# Designing an antibody against an IS200-like transposase domain

A tyrosine projects from a helix at the heart of this site, with an aromatic patch of β-sheet nearby and arginine-bearing loops around the edges. The target is a transposase IS200-like domain-containing protein, and the binder is an antibody Fv. All structures and binding changes described here come from computer modelling, not from measurement.

Target sequence: MSRYRRMYVPGGTYFFTVNLAERGSDLLLREINLLRSAYAAAIKEHPVRCEAMVILPDHLHAVWTLPSDDADFSIRWQKIKTAFSKNCPSVGSPNESKRRKGERGIWQRRFWEHCIRDQADFAAHVDYCHWNPVKHGFVERPEDWPFSTMQRRVGETHA

Starting antibody: VH: EVKLQESGAELVKPGASVKLSCKASGYIYKYNVMDWVKQRPGQGLEWIGNINFGTRITNYNEKFKNKATLTVDTSSSTAYMQLSSLTSDDSAVYYCARTDDDPDTKPNPPFAFWGQGTSVTVSS VL: DIVMTQSQKFMSTSVGDRVSITCKASQNIGNFLSWYQQKPGKSPKPLIYWASNRYTGVPDRFTGSRSGTDFTLTISNVQSEDLADYFCEQFAGVPITFGAGTKLELK

In silico complex, binder last:
Amino acid sequence: MSRYRRMYVPGGTYFFTVNLAERGSDLLLREINLLRSAYAAAIKEHPVRCEAMVILPDHLHAVWTLPSDDADFSIRWQKIKTAFSKNCPSVGSPNESKRRKGERGIWQRRFWEHCIRDQADFAAHVDYCHWNPVKHGFVERPEDWPFSTMQRRVGETHA
Amino acid sequence: EVKLQESGAELVKPGASVKLSCKASGYIYKYNVMDWVKQRPGQGLEWIGNINFGTRITNYNEKFKNKATLTVDTSSSTAYMQLSSLTSDDSAVYYCARTDDDPDTKPNPPFAFWGQGTSVTVSS
Amino acid sequence: DIVMTQSQKFMSTSVGDRVSITCKASQNIGNFLSWYQQKPGKSPKPLIYWASNRYTGVPDRFTGSRSGTDFTLTISNVQSEDLADYFCEQFAGVPITFGAGTKLELK
């Protein structure tokens, strides 16, 4: 039981990768409005500063800064995933029981995190978020991807 | 398992063009990206560019955007690279490569799948 | 372009030794760096990605680490099959760039 420990730093800044279970899915884009609603509800209950975010068809990356006395990024992702899965029409009817949340097979159970060490590390990970759609060949320029904090005036993600 | 099979070695004259192919087999999804890499004898690797099978959007290293043209045939899962106006500097081994896109295991995966390489020799 | 510098072109070693191969980025690239092994006449094979994660099937004797813009591939208990070229790759920016490589040779 001592193999893996997440680094929990209250008020810390973290880079996340969160994946759908189905490879090659475009579910996150098809249901982008559900994702926005799930995110907004989770963040209202558990505030966090979104420094950067990008939504790809089957995964997302985010850079979050947690409140000064809070290290629980796990509850935030749990709430987002559960709310999204519960209301997702392409997976069938949501279950009413909490024992079924997150178990519909929509998401990978694990997400990946990196604790940001300094300002240069922060800048590198923000740039990675914004250039990721270009690297994957979805757009030619970062500003052309609507599902990114690069698009602040479009309001697709909260910066 | 993903496998990448490249076309055979090419011996060509200066000023000619050549079109290399890379056929993918195994797990393929609609947004696959194929990268191309150049390796001169005894030298390091240079990234040429990539192409997305689904969107056909290309990204080129500025150094190669007037040398290489990347295309795909999605029905055959084959990526192509045409090299034009060949010179001796173009003599190299050319690889196609792609990342391991298994969503269950790894963030930010490396180039895990490489073709065997295609040798291009430009000589008078 | 982000320049990846491997200052040692050759390193001599003996079986059982510990060696460290370094790669320096010209700017901060976060953890967006991979290490590859290449043997003569063969395609590259991934060893390490995201600076410190071993790719599937890579032996425990290969480890990656980062300090700022300095990245290190350490091979403990070198085996004869480890004699190869080793190079880094950054994928933080476009274009993707590689180090020139370090050849690990037998003493």

Numbering runs sequentially along each chain and follows no antibody scheme. Antibody residues are labelled heavy-chain or light-chain, and unlabelled residues belong to the target. Each mutant is built from and compared with the incumbent, the best design so far.

At the outset, heavy-chain Asn108 and light-chain Phe32 and Phe91 surround the central Tyr128. CDR-H1 and CDR-H3 reach Arg23, while CDR-H2 follows the backbone from Val134 to Gly137.

## Heavy-chain Asp100Ser/Asp101Met/Pro107Phe

This mutant is predicted to impair binding severely. In the incumbent, heavy-chain Asp101 forms a salt bridge with Arg23, heavy-chain Asp100 grazes the same arginine, and heavy-chain Pro107 rests against Thr17 and Trp112. The swaps remove negative charge and put a large ring where a compact one sat. The model cannot place the mutant reliably, so its contacts are unknown and no single swap can be blamed.

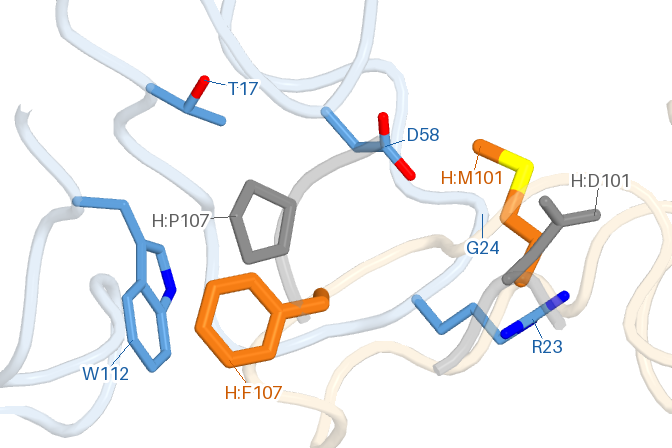
Heavy-chain Pro107Phe and Asp101Met are overlaid on the earlier pose near Thr17, Arg23 and Trp112, with old side chains gray, new ones orange and target residues blue. Throughout, dashed lines are the polar contacts of just the one model drawn; some don't hold up in repeat predictions, and the text doesn't count them.

## Heavy-chain Tyr27Leu/Asn52Gln/Pro107Tyr

A large loss of binding is predicted for these swaps, again without a trustworthy pose. Heavy-chain Tyr27 has no stable contact to lose, but heavy-chain Asn52 hydrogen-bonds to the backbone of His136 and lies against Gly137. Glutamine may be too long to keep that geometry, and tyrosine may crowd the proline's place beside Trp112.

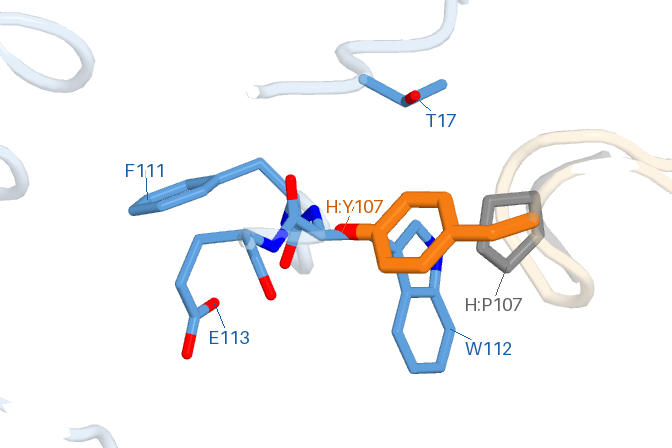
Heavy-chain Pro107Tyr is overlaid on the earlier pose near Thr17, Phe111, Trp112 and Glu113.

## Light-chain Ala51Glu

On its own, this swap is predicted to impair binding sharply. The CDR-L2 alanine makes no lasting contact with the target, and the mutant has no reliable pose. An acid might be expected to suit nearby Arg117, and the contacts do not explain the loss.

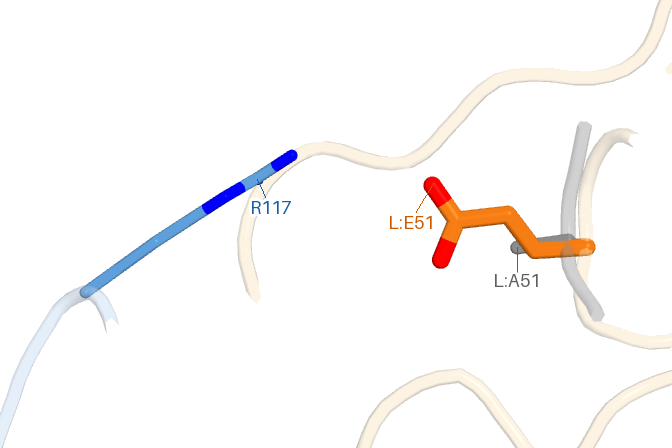
Light-chain Ala51Glu is overlaid on the earlier pose beside Arg117.

## Heavy-chain Pro107Trp

Tryptophan here is predicted to impair binding greatly. It replaces the proline that sits against Thr17 and Trp112, and no dependable pose remains. Every aromatic tried at this position accompanies a large loss, and this mutant isolates one. The likely inference is that the spot needs a small side chain, proline's backbone constraint, or both.

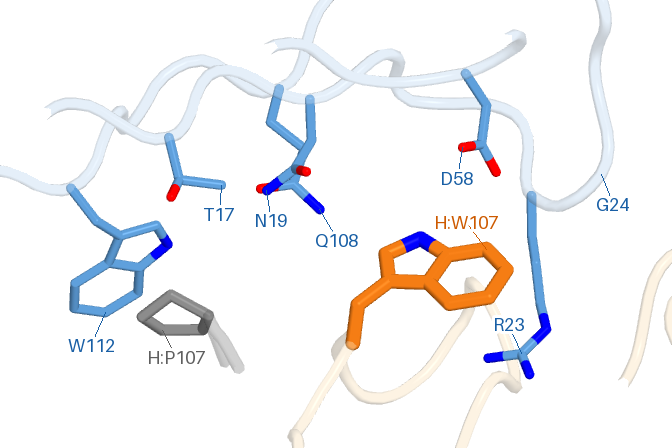
Heavy-chain Pro107Trp is overlaid on the earlier pose among Thr17, Asn19, Arg23 and Trp112.

## Heavy-chain Asn52Lys

The model predicts that this swap badly impairs binding. Asparagine's short amide reaches the His136 backbone while fitting against Gly137, whereas the lysine mutant cannot be docked with confidence. Together with the glutamine mutant, this suggests that a longer side chain fits poorly so close to the target's main chain.

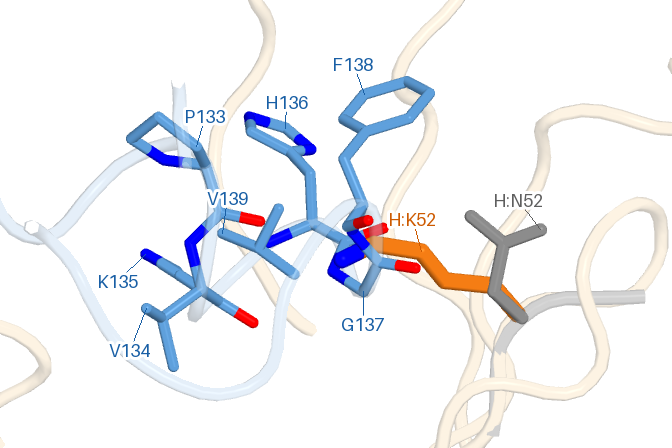
Heavy-chain Asn52Lys is overlaid on the earlier pose beside the stretch from Pro133 to Val139.

## Heavy-chain Thr105Ser/Lys106Pro and light-chain Ala51Glu

This combination is predicted to improve binding and becomes the incumbent. Heavy-chain Lys106 only brushes Trp112, but proline settles against it, offering a nonpolar ring to the indole. Heavy-chain Ser105, like the threonine before it, makes only glancing contact. Light-chain Glu51 forms a salt bridge with Arg117, and light-chain Asn31 gains a hydrogen bond to His125. The salt bridges from heavy-chain Lys30 to Asp26 and heavy-chain Asp101 to Arg23 disappear.

The same glutamate fares badly alone, so the CDR-H3 swaps may support a pose in which it can pair. Their separate contributions are unknown.

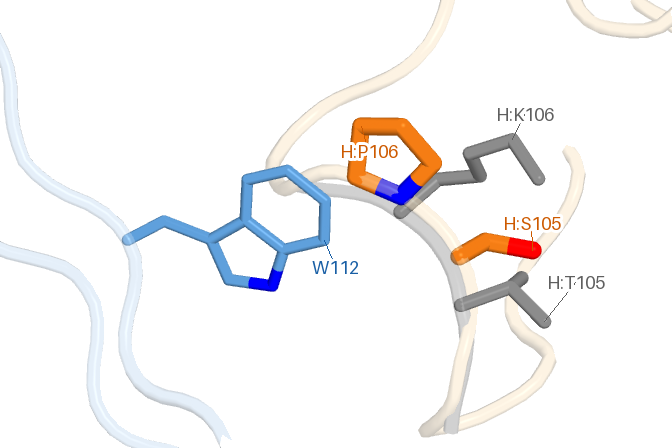
Heavy-chain Thr105Ser and Lys106Pro are shown beside Trp112.

## Heavy-chain Pro110Gly

Glycine is predicted to improve binding, and the swap is carried forward. Neither the old nor the new residue holds a contact with the target, so the effect appears indirect. Heavy-chain Pro109 now meets Tyr128 as heavy-chain Asn108 lets go of it, and heavy-chain Pro103 trades Ala21 for Asn19. A more flexible backbone plausibly lets CDR-H3 settle differently.

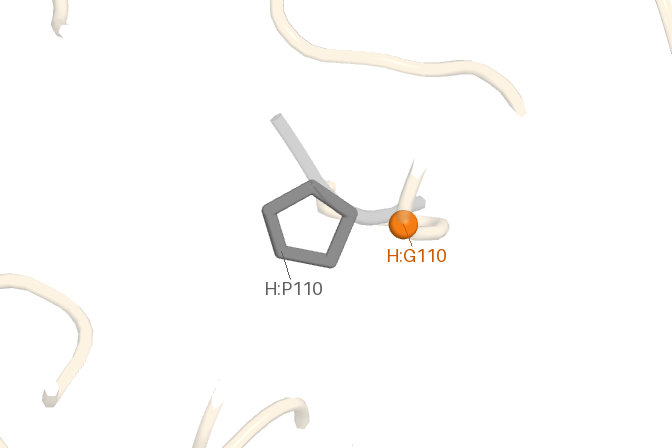
Heavy-chain Pro110Gly is shown with no target residue close enough to draw.

## Heavy-chain Pro109Phe

This swap is predicted to impair binding, so the incumbent stands. Phenylalanine touches Tyr128 as the proline does, without finding another partner. Light-chain Ala92 gains a backbone hydrogen bond to Lys135, but heavy-chain Pro103 leaves Asn19 and Gln108, and heavy-chain Tyr31 leaves Gly24. In these surroundings, the larger ring seems to disturb more than it adds.

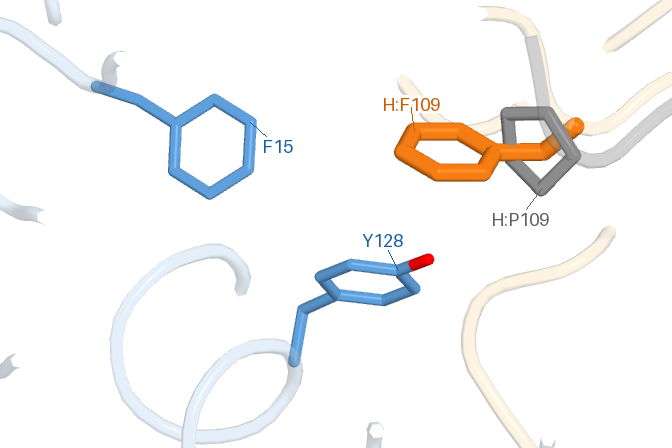
Heavy-chain Pro109Phe is shown near Phe15 and Tyr128.

## Heavy-chain Tyr31His and light-chain Trp50Phe

Together these swaps are predicted to impair binding. Heavy-chain Tyr31 spans Gly24, Pro57 and Phe138, while histidine keeps only Phe138. Light-chain Trp50 leans on His125, and phenylalanine finds no steady partner. Heavy-chain Pro103 also slips off Gln108. Both smaller rings cover less of the target, so either could contribute.

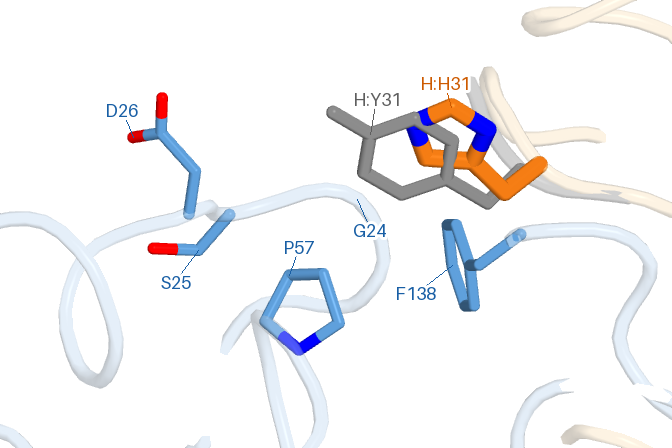
Heavy-chain Tyr31His is shown near Gly24, Pro57 and Phe138.

## Heavy-chain Lys30Asn/Asp101Trp and light-chain Glu51Gln

Binding is predicted to be heavily impaired in this mutant. Heavy-chain Trp101 keeps the backbone hydrogen bond to Arg23 and spreads across Asn19, Arg23 and Asp58. However, neutral light-chain Gln51 gives up the Arg117 salt bridge, and heavy-chain Asn30 loses a faint touch on Gly24.

The whole pose shifts. Light-chain Asn31 and Phe32 gain contact with His114 and Phe15, respectively, but heavy-chain Tyr29 loses its hydrogen bond to Arg23, and heavy-chain Thr55 and Ile57 leave Phe138. Added bulk and lost charge are both plausible causes.

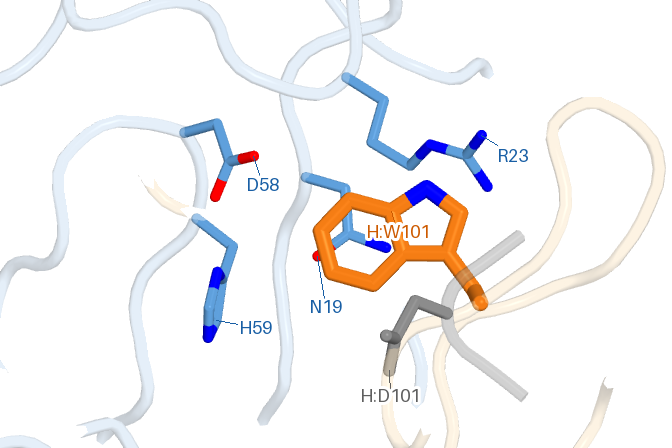
Heavy-chain Asp101Trp is shown among Asn19, Arg23, Asp58 and His59.

## Heavy-chain Tyr29Gln/Lys30Val/Tyr31Trp

These CDR-H1 swaps are predicted to impair binding by a wide margin. Heavy-chain Gln29 stays against Arg23 and Gly24 but exchanges the tyrosine's hydrogen bond to Arg23 for one to the Gly24 backbone. Heavy-chain Val30 closes on Gly24. Heavy-chain Trp31 keeps the old packing and adds hydrogen bonds to the backbone of Gly24 and Ser25. Losing the tyrosine beside Arg23 may matter, but the contacts do not account for so large a drop.

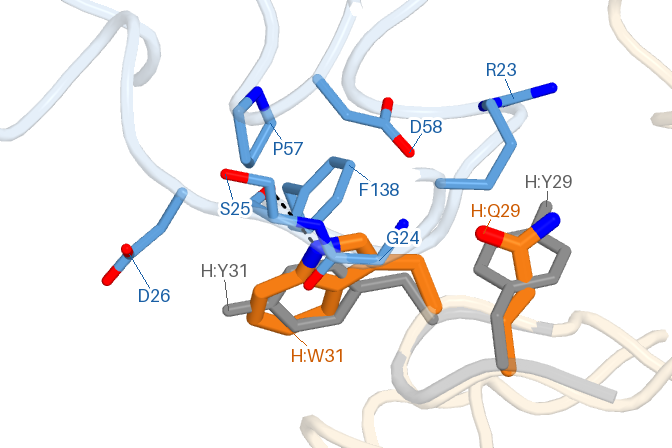
Heavy-chain Tyr31Trp and Tyr29Gln are shown near Arg23, Gly24, Ser25 and Phe138.

## Heavy-chain Pro109Phe and light-chain Pro95Thr

Paired this way, the swaps are predicted to improve binding, and both enter the incumbent. Heavy-chain Phe109 now reaches Lys135 and His136 as well as Tyr128. Heavy-chain Tyr27 gains a hydrogen bond to the Arg23 backbone, and heavy-chain Pro107 meets Asn19 and Arg23. In exchange, heavy-chain Tyr31 leaves Gly24, heavy-chain Ile57 leaves Phe138, and heavy-chain Asp101 loses its backbone hydrogen bond to Arg23.

Light-chain position 95 has no stable target contact before or after, yet it is the only difference from the phenylalanine mutant that fared worse. Removing this proline may let CDR-L3 accommodate the ring. The threonine is not tested alone.

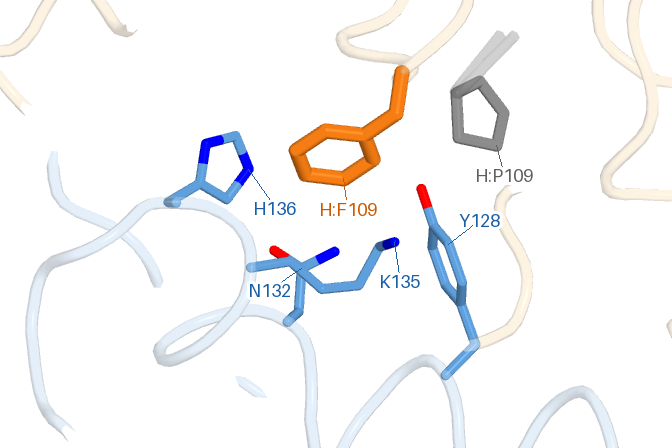
Heavy-chain Pro109Phe is shown among Tyr128, Asn132, Lys135 and His136.

## Heavy-chain Ile57Tyr

This swap is predicted to leave binding essentially unchanged and is not kept. Isoleucine covers Gly137 and Val139, and tyrosine extends that reach to Phe138 and Glu140. Heavy-chain Asp100 also gains a backbone hydrogen bond to Arg23. This edge of the site apparently has room for a ring but offers little reward.

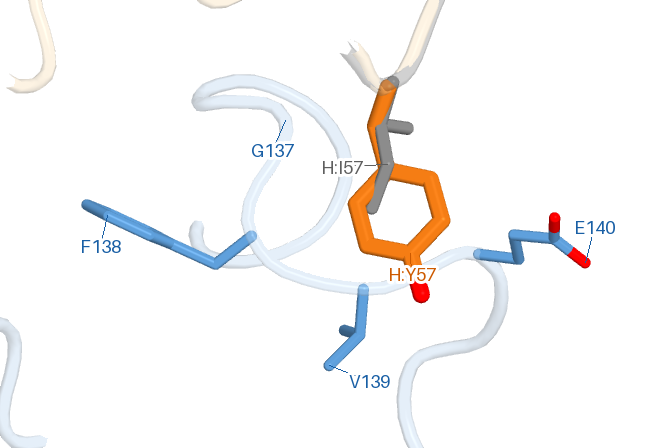
Heavy-chain Ile57Tyr is shown beside Gly137, Phe138, Val139 and Glu140.

## Heavy-chain Asp101Glu/Asp104Gln

The pair is predicted to make no appreciable difference to binding, and the incumbent stays. Heavy-chain Asp101, whose salt bridge with Arg23 has returned in the incumbent, becomes a glutamate that merely skims it. Heavy-chain position 104 remains marginal to Gln108 and Trp112. A close approach between light-chain Arg54 and the like-charged Arg3 also disappears. Either the salt bridge is worth little or its loss is offset.

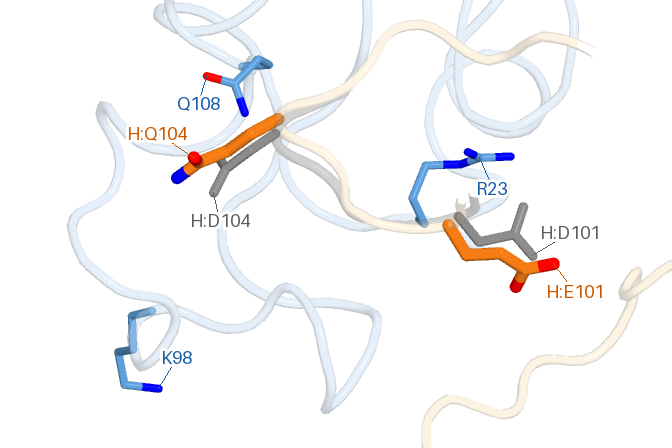
Heavy-chain Asp104Gln and Asp101Glu are shown near Arg23, Lys98 and Gln108.

## Heavy-chain Tyr31Phe/Asp102Tyr

The prediction is that these swaps impair binding. Heavy-chain Phe31 keeps the contact with Phe138, heavy-chain Tyr102 is as peripheral to Arg23 as the aspartate, and heavy-chain Ser105 gains a backbone hydrogen bond to Arg23. The contacts offer no clear explanation, although losing a hydroxyl or a negative charge near the arginine could count.

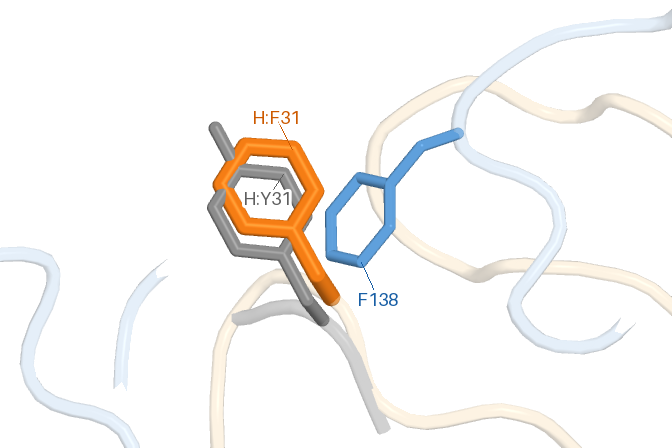
Heavy-chain Tyr31Phe is shown beside Phe138.

## Light-chain Phe32Asn

This single swap is predicted to impair binding drastically. The phenylalanine nestles among Phe15, His125 and Tyr128, whereas asparagine hardly reaches Tyr128. Neighbours rearrange: light-chain Trp50 moves onto Tyr128, light-chain Asn31 leaves His114, and heavy-chain Tyr27 and Pro107 release Arg23. A small polar amide seems unable to replace a ring in this aromatic cluster.

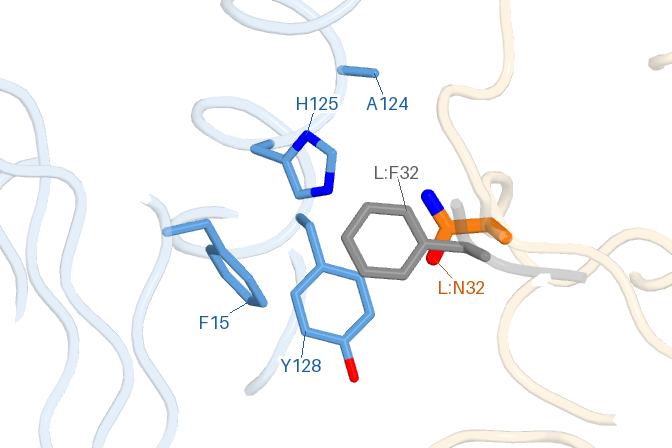
Light-chain Phe32Asn is shown among Phe15, Ala124, His125 and Tyr128.

## What the target wants from a binder

The best design carries heavy-chain Thr105Ser/Lys106Pro/Pro109Phe/Pro110Gly and light-chain Ala51Glu/Pro95Thr. Its interface is modelled with confidence, and it is predicted to bind far better than the starting antibody.

Final antibody: VH: EVKLQESGAELVKPGASVKLSCKASGYIYKYNVMDWVKQRPGQGLEWIGNINFGTRITNYNEKFKNKATLTVDTSSSTAYMQLSSLTSDDSAVYYCARTDDDPDSPPNFGFAFWGQGTSVTVSS VL: DIVMTQSQKFMSTSVGDRVSITCKASQNIGNFLSWYQQKPGKSPKPLIYWESNRYTGVPDRFTGSRSGTDFTLTISNVQSEDLADYFCEQFAGVTITFGAGTKLELK

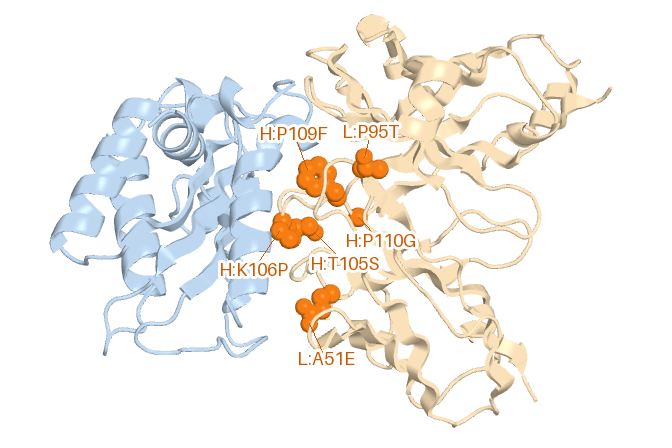
The whole final complex is shown with the target pale blue, the antibody pale orange and side chains that differ from the start as orange spheres.

The predictions favor aromatic rings around Tyr128, supplied by light-chain Phe32 and Phe91 and heavy-chain Phe109, the last helping only alongside light-chain Thr95. Across the sheet, they favor compact prolines at heavy-chain positions 106 and 107, next to light-chain Trp50, with a flexible glycine at heavy-chain position 110.

Around the edges, the favored arrangement has heavy-chain Asn52 bonding to the His136 backbone, heavy-chain Tyr27 and Tyr29 at Arg23, and heavy-chain Tyr31 at Phe138. Light-chain Glu51 suits Arg117 when the CDR-H3 swaps accompany it. Support for these tyrosines and the glutamate comes only from combined swaps.

The predictions argue against aromatics at heavy-chain position 107, longer side chains at heavy-chain position 52 and a small polar residue at light-chain position 32. Extra contacts alone do not ensure better predicted binding, and a swap that fares poorly by itself can be worth retrying once nearby loops change.